Biochemist: The target is UPF0231 protein Sbal223_3655 from Shewanella baltica.

Target sequence: MEYEFRRNSLTGTFLASFSMDHEVLGQWFTEELGPELAKIQQVLDMIKEIQTDKRGAWRLVGNDFTLELEREQARVFANTLGFEQEYELEEAMSLYDAESEAYCGLEDFEQALLSWQTFIEKGL

Starting minibinder sequence: GLEEKLETLKQEWLAVLAILQIVEERIAELAANGVGDKDPAMIIAEDLAQVLKVELRSLLRAIVSTSEDIATIGRSPEEKAEFKERNRQNQ

This is the structural model for those sequences.
């Protein structure tokens, strides 16, 4: 899993890009997590609770993506998965969400999140 | 009403998608011509594509929500909440 962080030149906002098979993590970092240090710390605290067996799992439902954490892995998926009403345009809409979910190890997710935190702090 | 709102959202989604496809073709053209990922032309095109993808995702969320509202007309707030939660769990 590889990732790169930069600013979007058109919006000035912070952008995360992840390698193939993990692209939806970049979308979650960019669009759901964002640059809010308090929210970043909340997720880091939940990872620590899971790593120290104070919590078995944690789920954060966002506007467009959901994060699920457990001891072995982190999962991000698009909330539009399982949309039950089908129409020709709706199928095309689903296909355009090119990657609908990704998994990585919990410790790999933690390291990416710490790297994002550092990047945000330097850009403030 | 809800059905008119849904149709408007679908038309907006299609319009943004058409623009994104043009930008994606430009990105592919730049790559085919050997333009690297650090070149300002590539960065601008990719940043515009990201902005458009964010807009498409926002529109899709609104389309899903409006479709759920149509499908749950006349149901209690508890039934509507259960319907929305079931859809999320099917992912």
């Amino acid at each position: 899993m590889e990732y790169e962080f930069r600013r979007n030149s058109l919006t000035g906002t912070f952008l995360a890009s992840f390698s193939m098979d993990h692209e939806v993590l970049g979308q979650w970092f960019t669009e759901e997590l964002g640059p809010e240090l308090a929210k970043i710390q909340q997720v880091l605290d939940m990872i620590k609770e899971i790593q120290t067996d104070k919590r078995g799992a944690w789920r954060l439902v966002g506007n467009d993506f959901t994060l699920e954490l457990e001891r072995e892995q982190a999962r991000v998926f698009a909330n539009t998965l399982g949309f039950e009403q089908e129409y020709e345009l709706e199928e095309a809409m689903s296909l355009y969400d090119a990657e609908s979910e990704a998994y990585c190890g919990l410790e790999d997710f933690e390291q990416a999140l710490l790297s994002w935190q550092t990047f945000i702090e330097k850009g403030l | 009403g809800l059905e008119e709102k849904l149709e408007t959202l679908k038309q907006e989604w299609l319009a943004v998608l058409a623009i994104l496809q043009i930008v994606e073709e430009r990105i592919a053209e730049l790559a085919a011509n050997g333009v690297g990922d650090k070149d300002p032309a590539m960065i601008i095109a990719e940043d515009l594509a990201q902005v458009l993808k964010v807009e498409l995702r926002s529109l899709l969320r609104a389309i899903v929500s409006t479709s759920e509202d149509i499908a749950t007309i006349g149901r209690s707030p508890e039934e509507k909440a259960e319907f929305k939660e079931r859809n999320r769990q099917n992912q």

Structural biologist: All structures and outcomes here are computed predictions about the interface, not measurements.

Biochemist: Binder Lys38 forms a salt bridge with target Glu4, while binder Glu24 has no steady contact. Would tryptophan in place of Glu24 and tyrosine in place of Lys38 give me a better binder?

Structural biologist: No, an equivalent one is predicted, so the starting design remains the template we build on. Tyr38 hydrogen-bonds to target Glu4, perhaps compensating for the salt bridge, and Trp24 only grazes target Leu95.

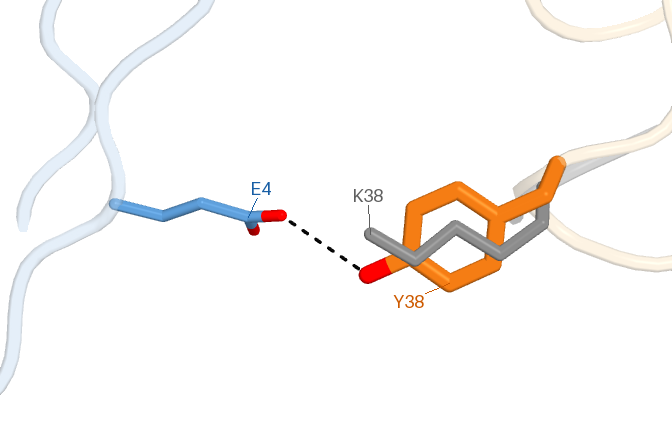
Tyrosine in place of Lys38 near target Glu4, with the old side chain gray, the new one orange and the target blue. These views use one predicted model apiece and draw its polar contacts as dashes; the discussion ignores those that don't recur across predictions.

Biochemist: Leu17 rests against target Tyr96, and Ala71 has no lasting partner. True or false: isoleucine in place of Leu17 and serine in place of Ala71 weaken binding.

Structural biologist: False; predicted binding is just as good, and the template stays. Ile17, similarly hydrophobic, still meets target Tyr96, and Ser71 gains no partner.

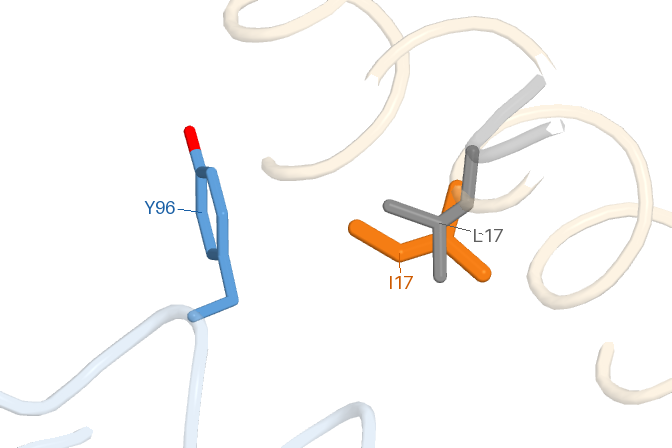
Isoleucine in place of Leu17, with target Tyr96.

Biochemist: Trp13 lies against target Ala92, Met93 and Tyr96; the binder's Glu4 makes no regular contact. I'm curious whether glutamine in place of Glu4 and phenylalanine in place of Trp13 hold the target more firmly.

Structural biologist: No, just as firmly in the model, so neither is kept. Phe13 retains only target Met93, but binder Leu17 picks up target Ala92, possibly offsetting the smaller ring.

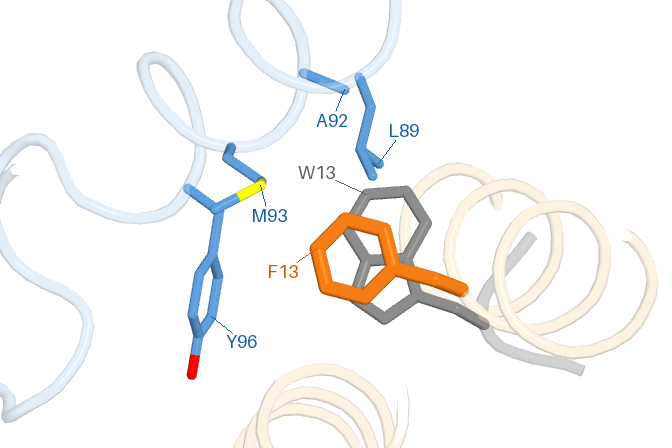
Phenylalanine in place of Trp13, with target Ala92, Met93 and Tyr96.

Biochemist: Lys10 and Trp13 both touch target Met93. Asp47 pairs with target Arg6 and hydrogen-bonds to target Asn8 and Ser9. What's the verdict on arginine in place of Lys10, valine in place of Trp13 and histidine in place of Asp47?

Structural biologist: Unfavorable: weaker predicted binding. No reliable bound arrangement emerges. Losing the aspartate's polar network or the tryptophan's broad surface could be responsible, but this mutant cannot separate them.

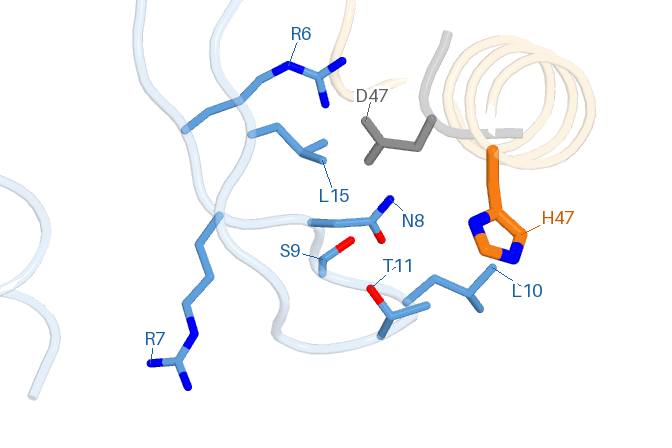
Histidine in place of Asp47, with target Arg6, Asn8 and Ser9.

Biochemist: Lys53 has no consistent target contact. Would ordering glutamine in place of Lys53 give me a better binder?

Structural biologist: Yes, a better one by prediction, and it becomes the template. Gln53 merely brushes target Tyr96. Binder Gln50 gains a hydrogen bond to target Asn8 while binder Lys38 loses its salt bridge, so the contacts offer no clear explanation.

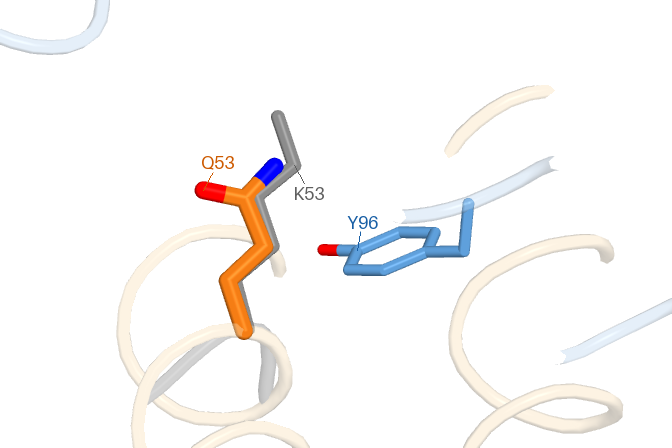
Glutamine in place of Lys53, with target Tyr96.

Biochemist: Ser58 lacks a steady partner, and Asn90 grazes target Glu86. True or false: with alanine in place of Ser58 and arginine in place of Asn90, binding falls below the template's.

Structural biologist: False; it is expected to bind just as well, and the template stands. Arg90 forms a salt bridge with target Glu86, but near the chain's end, mobility and water may limit its value.

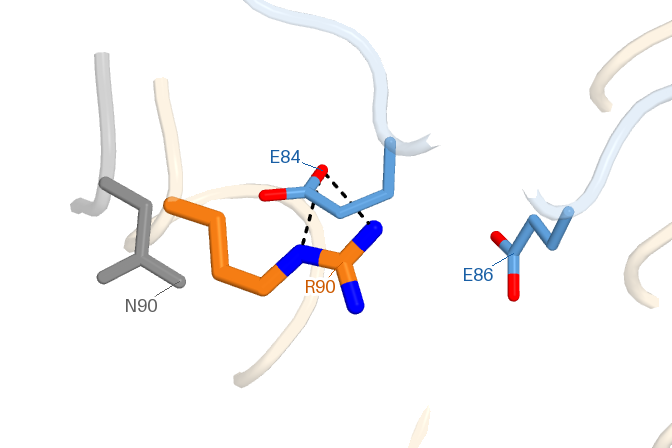
Arginine in place of Asn90, with target Glu84 and Glu86.

Biochemist: Arg61 touches target Asn63 and pairs with target Asp64. Arg88 meets target Val61, close to the target's positive Arg59. Do threonine in place of Arg61 and phenylalanine in place of Arg88 leave the target bound more firmly?

Structural biologist: Yes, more firmly as modelled, making this the template. Thr61 hydrogen-bonds to target Asp64, and Phe88 lies against target Arg59, Thr66, Phe77 and Asn79. Binder Arg57 also switches its salt bridge from target Glu31 to Asp97. That rearrangement or reduced repulsion might help; neither substitution can yet take the credit.

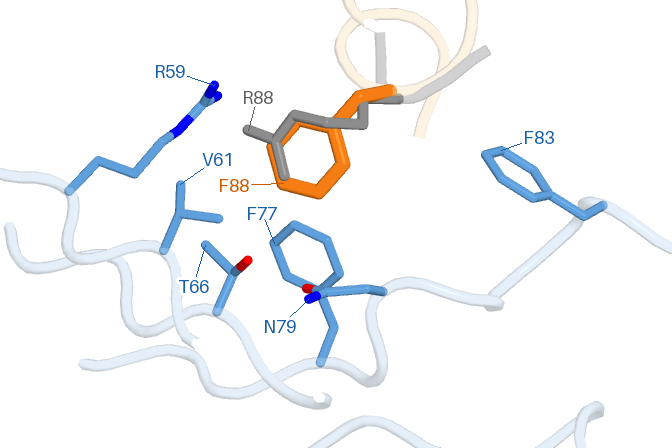
Phenylalanine in place of Arg88, with target Arg59, Thr66, Phe77 and Asn79.

Biochemist: Lys10 touches target Met93, and Ser67 meets target Tyr87, which the binder's Phe83 skims. What's the verdict on methionine in place of Lys10, glutamate in place of Ser67 and glutamine in place of Phe83?

Structural biologist: Unfavorable: far weaker computed binding. The binder's placement is too uncertain to read contacts. Glutamate may crowd target Tyr87, or removing phenylalanine may loosen the binder's fold.

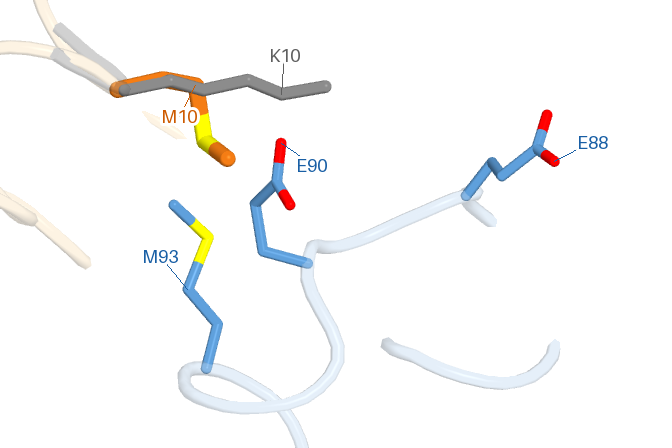
Methionine in place of Lys10, overlaid on the template's pose, with target Glu88, Glu90 and Met93.

Biochemist: Ala62 makes no stable contact, while Phe88 covers the patch around target Phe77. Would glycine in place of Ala62 and arginine in place of Phe88 give me a better binder?

Structural biologist: No, an equivalent one in the predictions, so the template keeps Phe88. Arg88 touches target Val61 again. The ring seems dispensable, which suggests that Thr61 mattered more in the earlier gain.

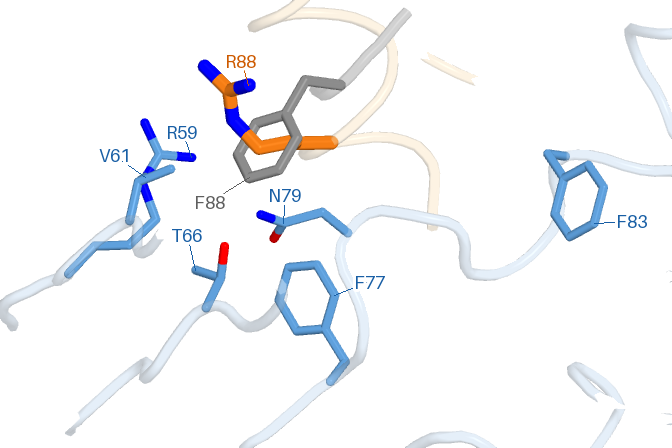
Arginine in place of Phe88, with target Arg59, Val61 and Phe77.

Biochemist: On the target, binder Arg57 contacts Asp64, Phe65 and Tyr96, hydrogen-bonds to Thr80 and Ser100, and pairs with Asp97. True or false: serine in place of Arg57 weakens binding.

Structural biologist: True, it is predicted to bind less well. Ser57 hydrogen-bonds to target Gln27 and touches target Phe65, but probably lacks the reach and charge to sustain arginine's network.

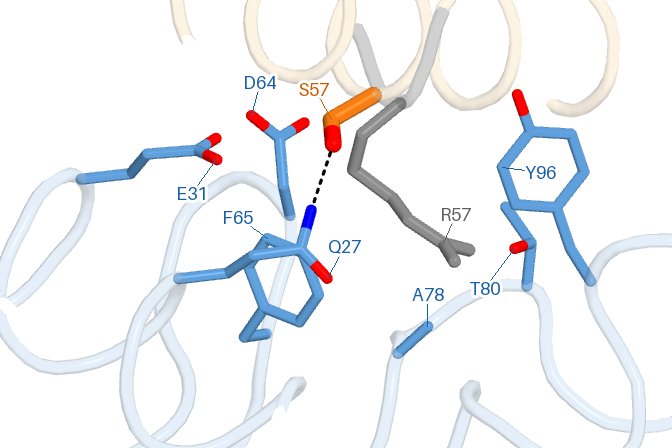
Serine in place of Arg57, with target Gln27, Phe65 and Thr80.

Biochemist: Given that same network, I'm curious whether tyrosine in place of Arg57 holds the target more firmly than the template does.

Structural biologist: No, far less firmly in the model. Tyr57 fits against target Gln27, Phe65, Ala78 and Tyr96 without the salt bridge or hydrogen bonds. Bulk apparently cannot replace arginine's charged tip, so Arg57 stays.

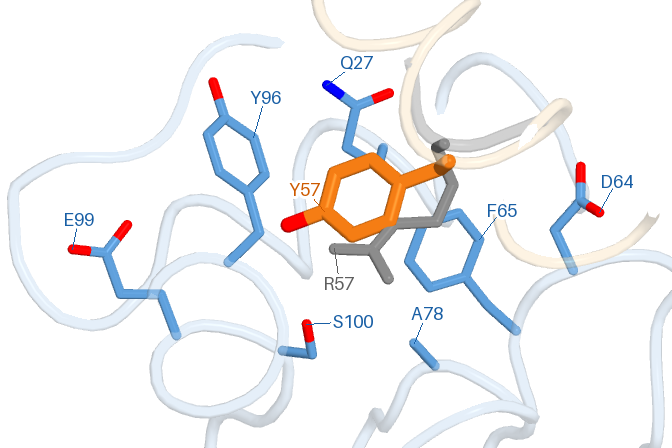
Tyrosine in place of Arg57, with target Gln27, Phe65, Ala78 and Tyr96.

Biochemist: Asp47 grips the target around Arg6 and Ser9, Val54 touches target Glu31, and Leu56 meets target Tyr96. What's the verdict on glutamate in place of Asp47, threonine in place of Val54 and glutamate in place of Leu56?

Structural biologist: Unfavorable: much weaker predicted binding, with no trustworthy placement. The longer acid may fit poorly at 47, and added polarity may spoil packing at 54 and 56, but their shares are unknown.

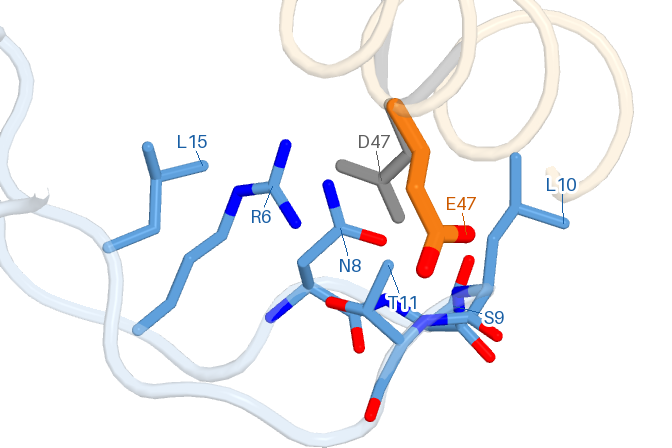
Glutamate in place of Asp47, overlaid on the template's pose, with target Arg6, Asn8 and Ser9.

Biochemist: Beyond Asp47's network, Gln50 touches target Leu15, and Leu60 sits among target Thr80, Met93, Tyr96 and Asp97. Would leucine in place of Asp47, serine in place of Gln50 and methionine in place of Leu60 improve my binder?

Structural biologist: No, a far worse binder is predicted. Leu47 touches only target Thr11, Ser50 has no steady partner, and Met60 keeps most of leucine's contacts. Binder Asp37 and Glu46 now pair with target Arg6, hinting that nearby charge cannot replace the aspartate's hydrogen bonds.

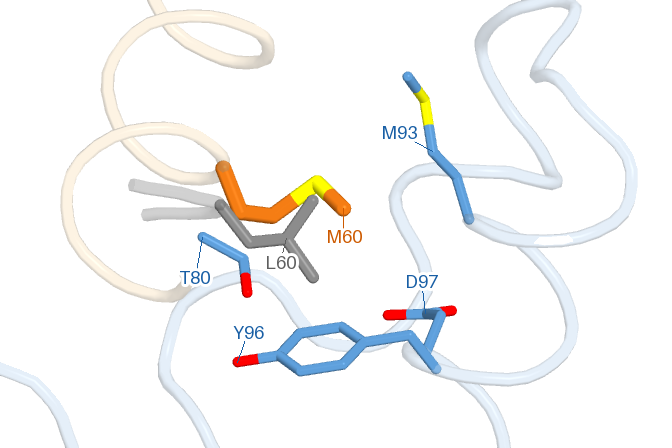
Methionine in place of Leu60, with target Thr80, Met93, Tyr96 and Asp97.

Biochemist: Ile43 skims target Arg6 and Ser9, and Ser58 now brushes target Asp64. True or false: glutamine in place of Ile43 and threonine in place of Ser58 weaken binding.

Structural biologist: True, computed binding is weaker. Gln43 gains a backbone hydrogen bond with target Arg6, and Thr58 still brushes target Asp64, so the contacts don't explain the loss.

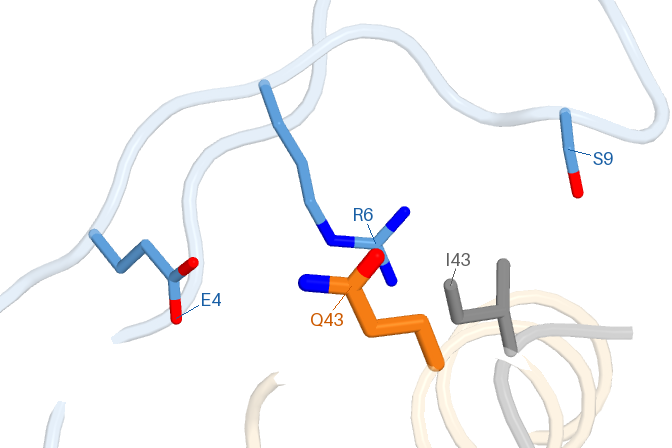
Glutamine in place of Ile43, with target Glu4, Arg6 and Ser9.

Biochemist: Asp47 holds its usual network, Phe88 and Gln91 touch target Phe77, and Gln91 hydrogen-bonds to target Leu81's backbone. Do glutamate in place of Asp47, isoleucine in place of Phe88 and leucine in place of Gln91 hold the target more firmly?

Structural biologist: No, less firmly by prediction. Glu47 merely rests against target Asn8, Ile88 meets target Asn79, and Leu91 grazes target Arg59. Lost polar bonds at 47 and 91 are plausible causes; even with its charge preserved, position 47 loses its network here.

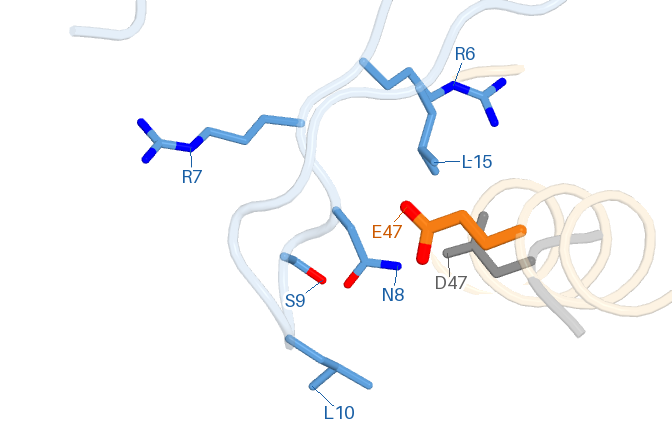
Glutamate in place of Asp47, with target Arg6, Asn8, Ser9 and Leu10.

Biochemist: Binder Arg75 and Lys84 have no lasting target contacts, while Phe88 covers its patch around target Phe77. What's the verdict on tryptophan in place of Arg75, arginine in place of Lys84 and arginine in place of Phe88?

Structural biologist: Favorable: stronger predicted binding, and this becomes the template. Trp75 and Arg84 find no steady partners, and Arg88 only skims target Arg59 and Val61. The benefit may be indirect, as binder Val64 gains contact with target Tyr87 and binder Gln91 gains a backbone hydrogen bond with the target's Arg75.

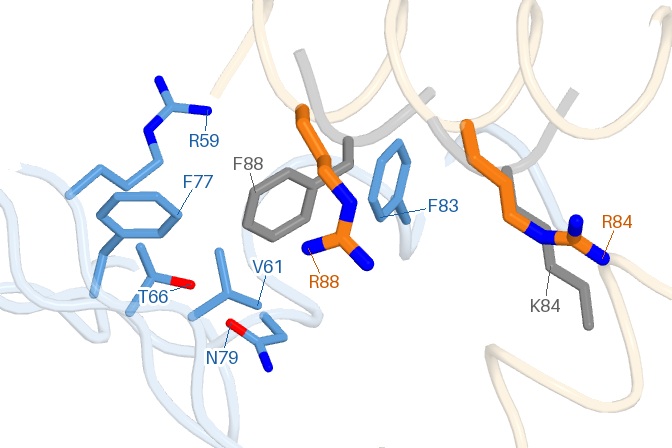
Arginine in place of both Phe88 and Lys84, with target Arg59, Val61 and Phe77.

Biochemist: Val54 leans on target Glu31. Would ordering asparagine in place of Val54 give me a better binder?

Structural biologist: No, a worse one is expected. Asn54 hydrogen-bonds to target Glu31, but binder Arg57 loses its bonds to target Thr80 and Asp97, and binder Gln50 its bond to target Asn8. The new bond seems to come at its neighbors' expense.

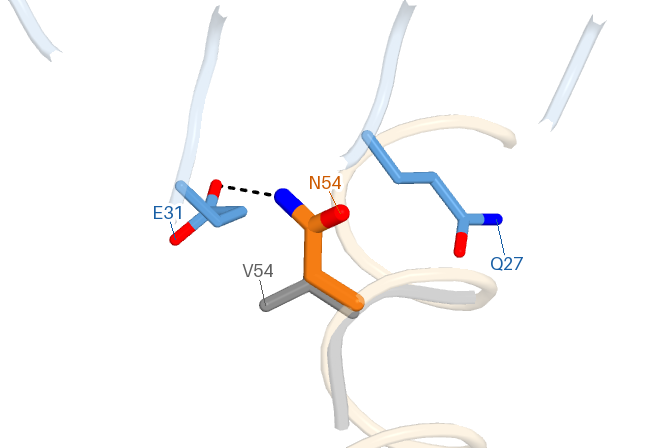
Asparagine in place of Val54, with target Gln27 and Glu31.

Biochemist: Thr61 hydrogen-bonds to target Asp64, and Ile63 touches target Met93. True or false: lysine in place of Thr61 and methionine in place of Ile63 weaken binding.

Structural biologist: True, modelled binding is far weaker. Lys61 forms a salt bridge with target Asp64, but Met63 leaves target Met93 and the binder shifts. A long residue at 61 or lost packing at 63 may unseat the helix.

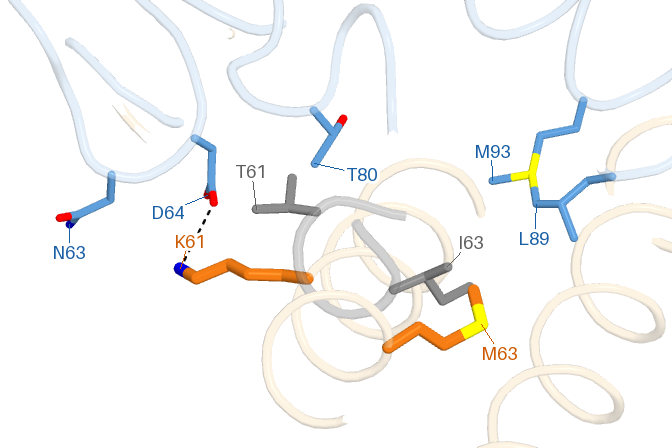
Lysine in place of Thr61 and methionine in place of Ile63, with target Asp64 and Met93.

Biochemist: Which design is best overall?

Structural biologist: The template carrying Gln53, Thr61, Trp75 and Arg84, with the original Arg88 restored. It is predicted to bind far better than the start, with a confidently modelled interface.

Final sequence: GLEEKLETLKQEWLAVLAILQIVEERIAELAANGVGDKDPAMIIAEDLAQVLQVELRSLLTAIVSTSEDIATIGWSPEEKAEFRERNRQNQ

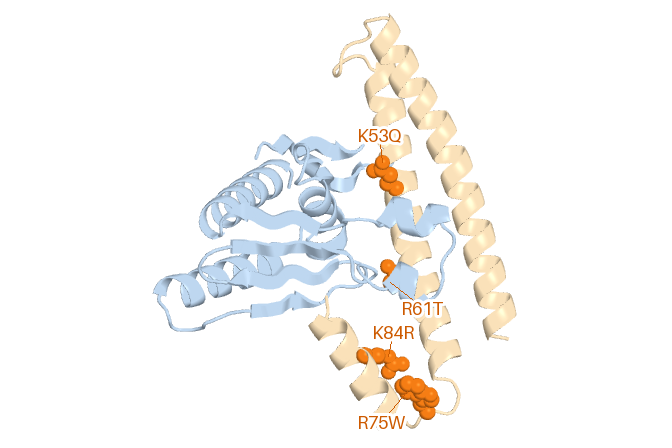
The final complex, with the target pale blue, the binder pale orange and side chains that differ from the start as orange spheres.

Biochemist: What does this target want from a binder?

Structural biologist: The predictions favor an interface carried by the binder's second helix. Arginine at 57 reaches target Thr80, Asp97 and Ser100. Aspartate at 47 suits target Arg6, Asn8 and Ser9, although its replacements all come with other substitutions. Valine is favored over asparagine at 54, glutamine over lysine at 53, and probably compact threonine at 61.

Hydrophobic Trp13, Leu56, Leu60, Ile63 and Val64 cover the target's Phe83, Tyr87, Met93 and Tyr96, while binder Gln91 bonds to the target's backbone. The predictions argue against replacing Arg57 or Asp47, even with similar bulk or charge, and against adding a hydrogen bond or salt bridge at the cost of the surrounding contacts.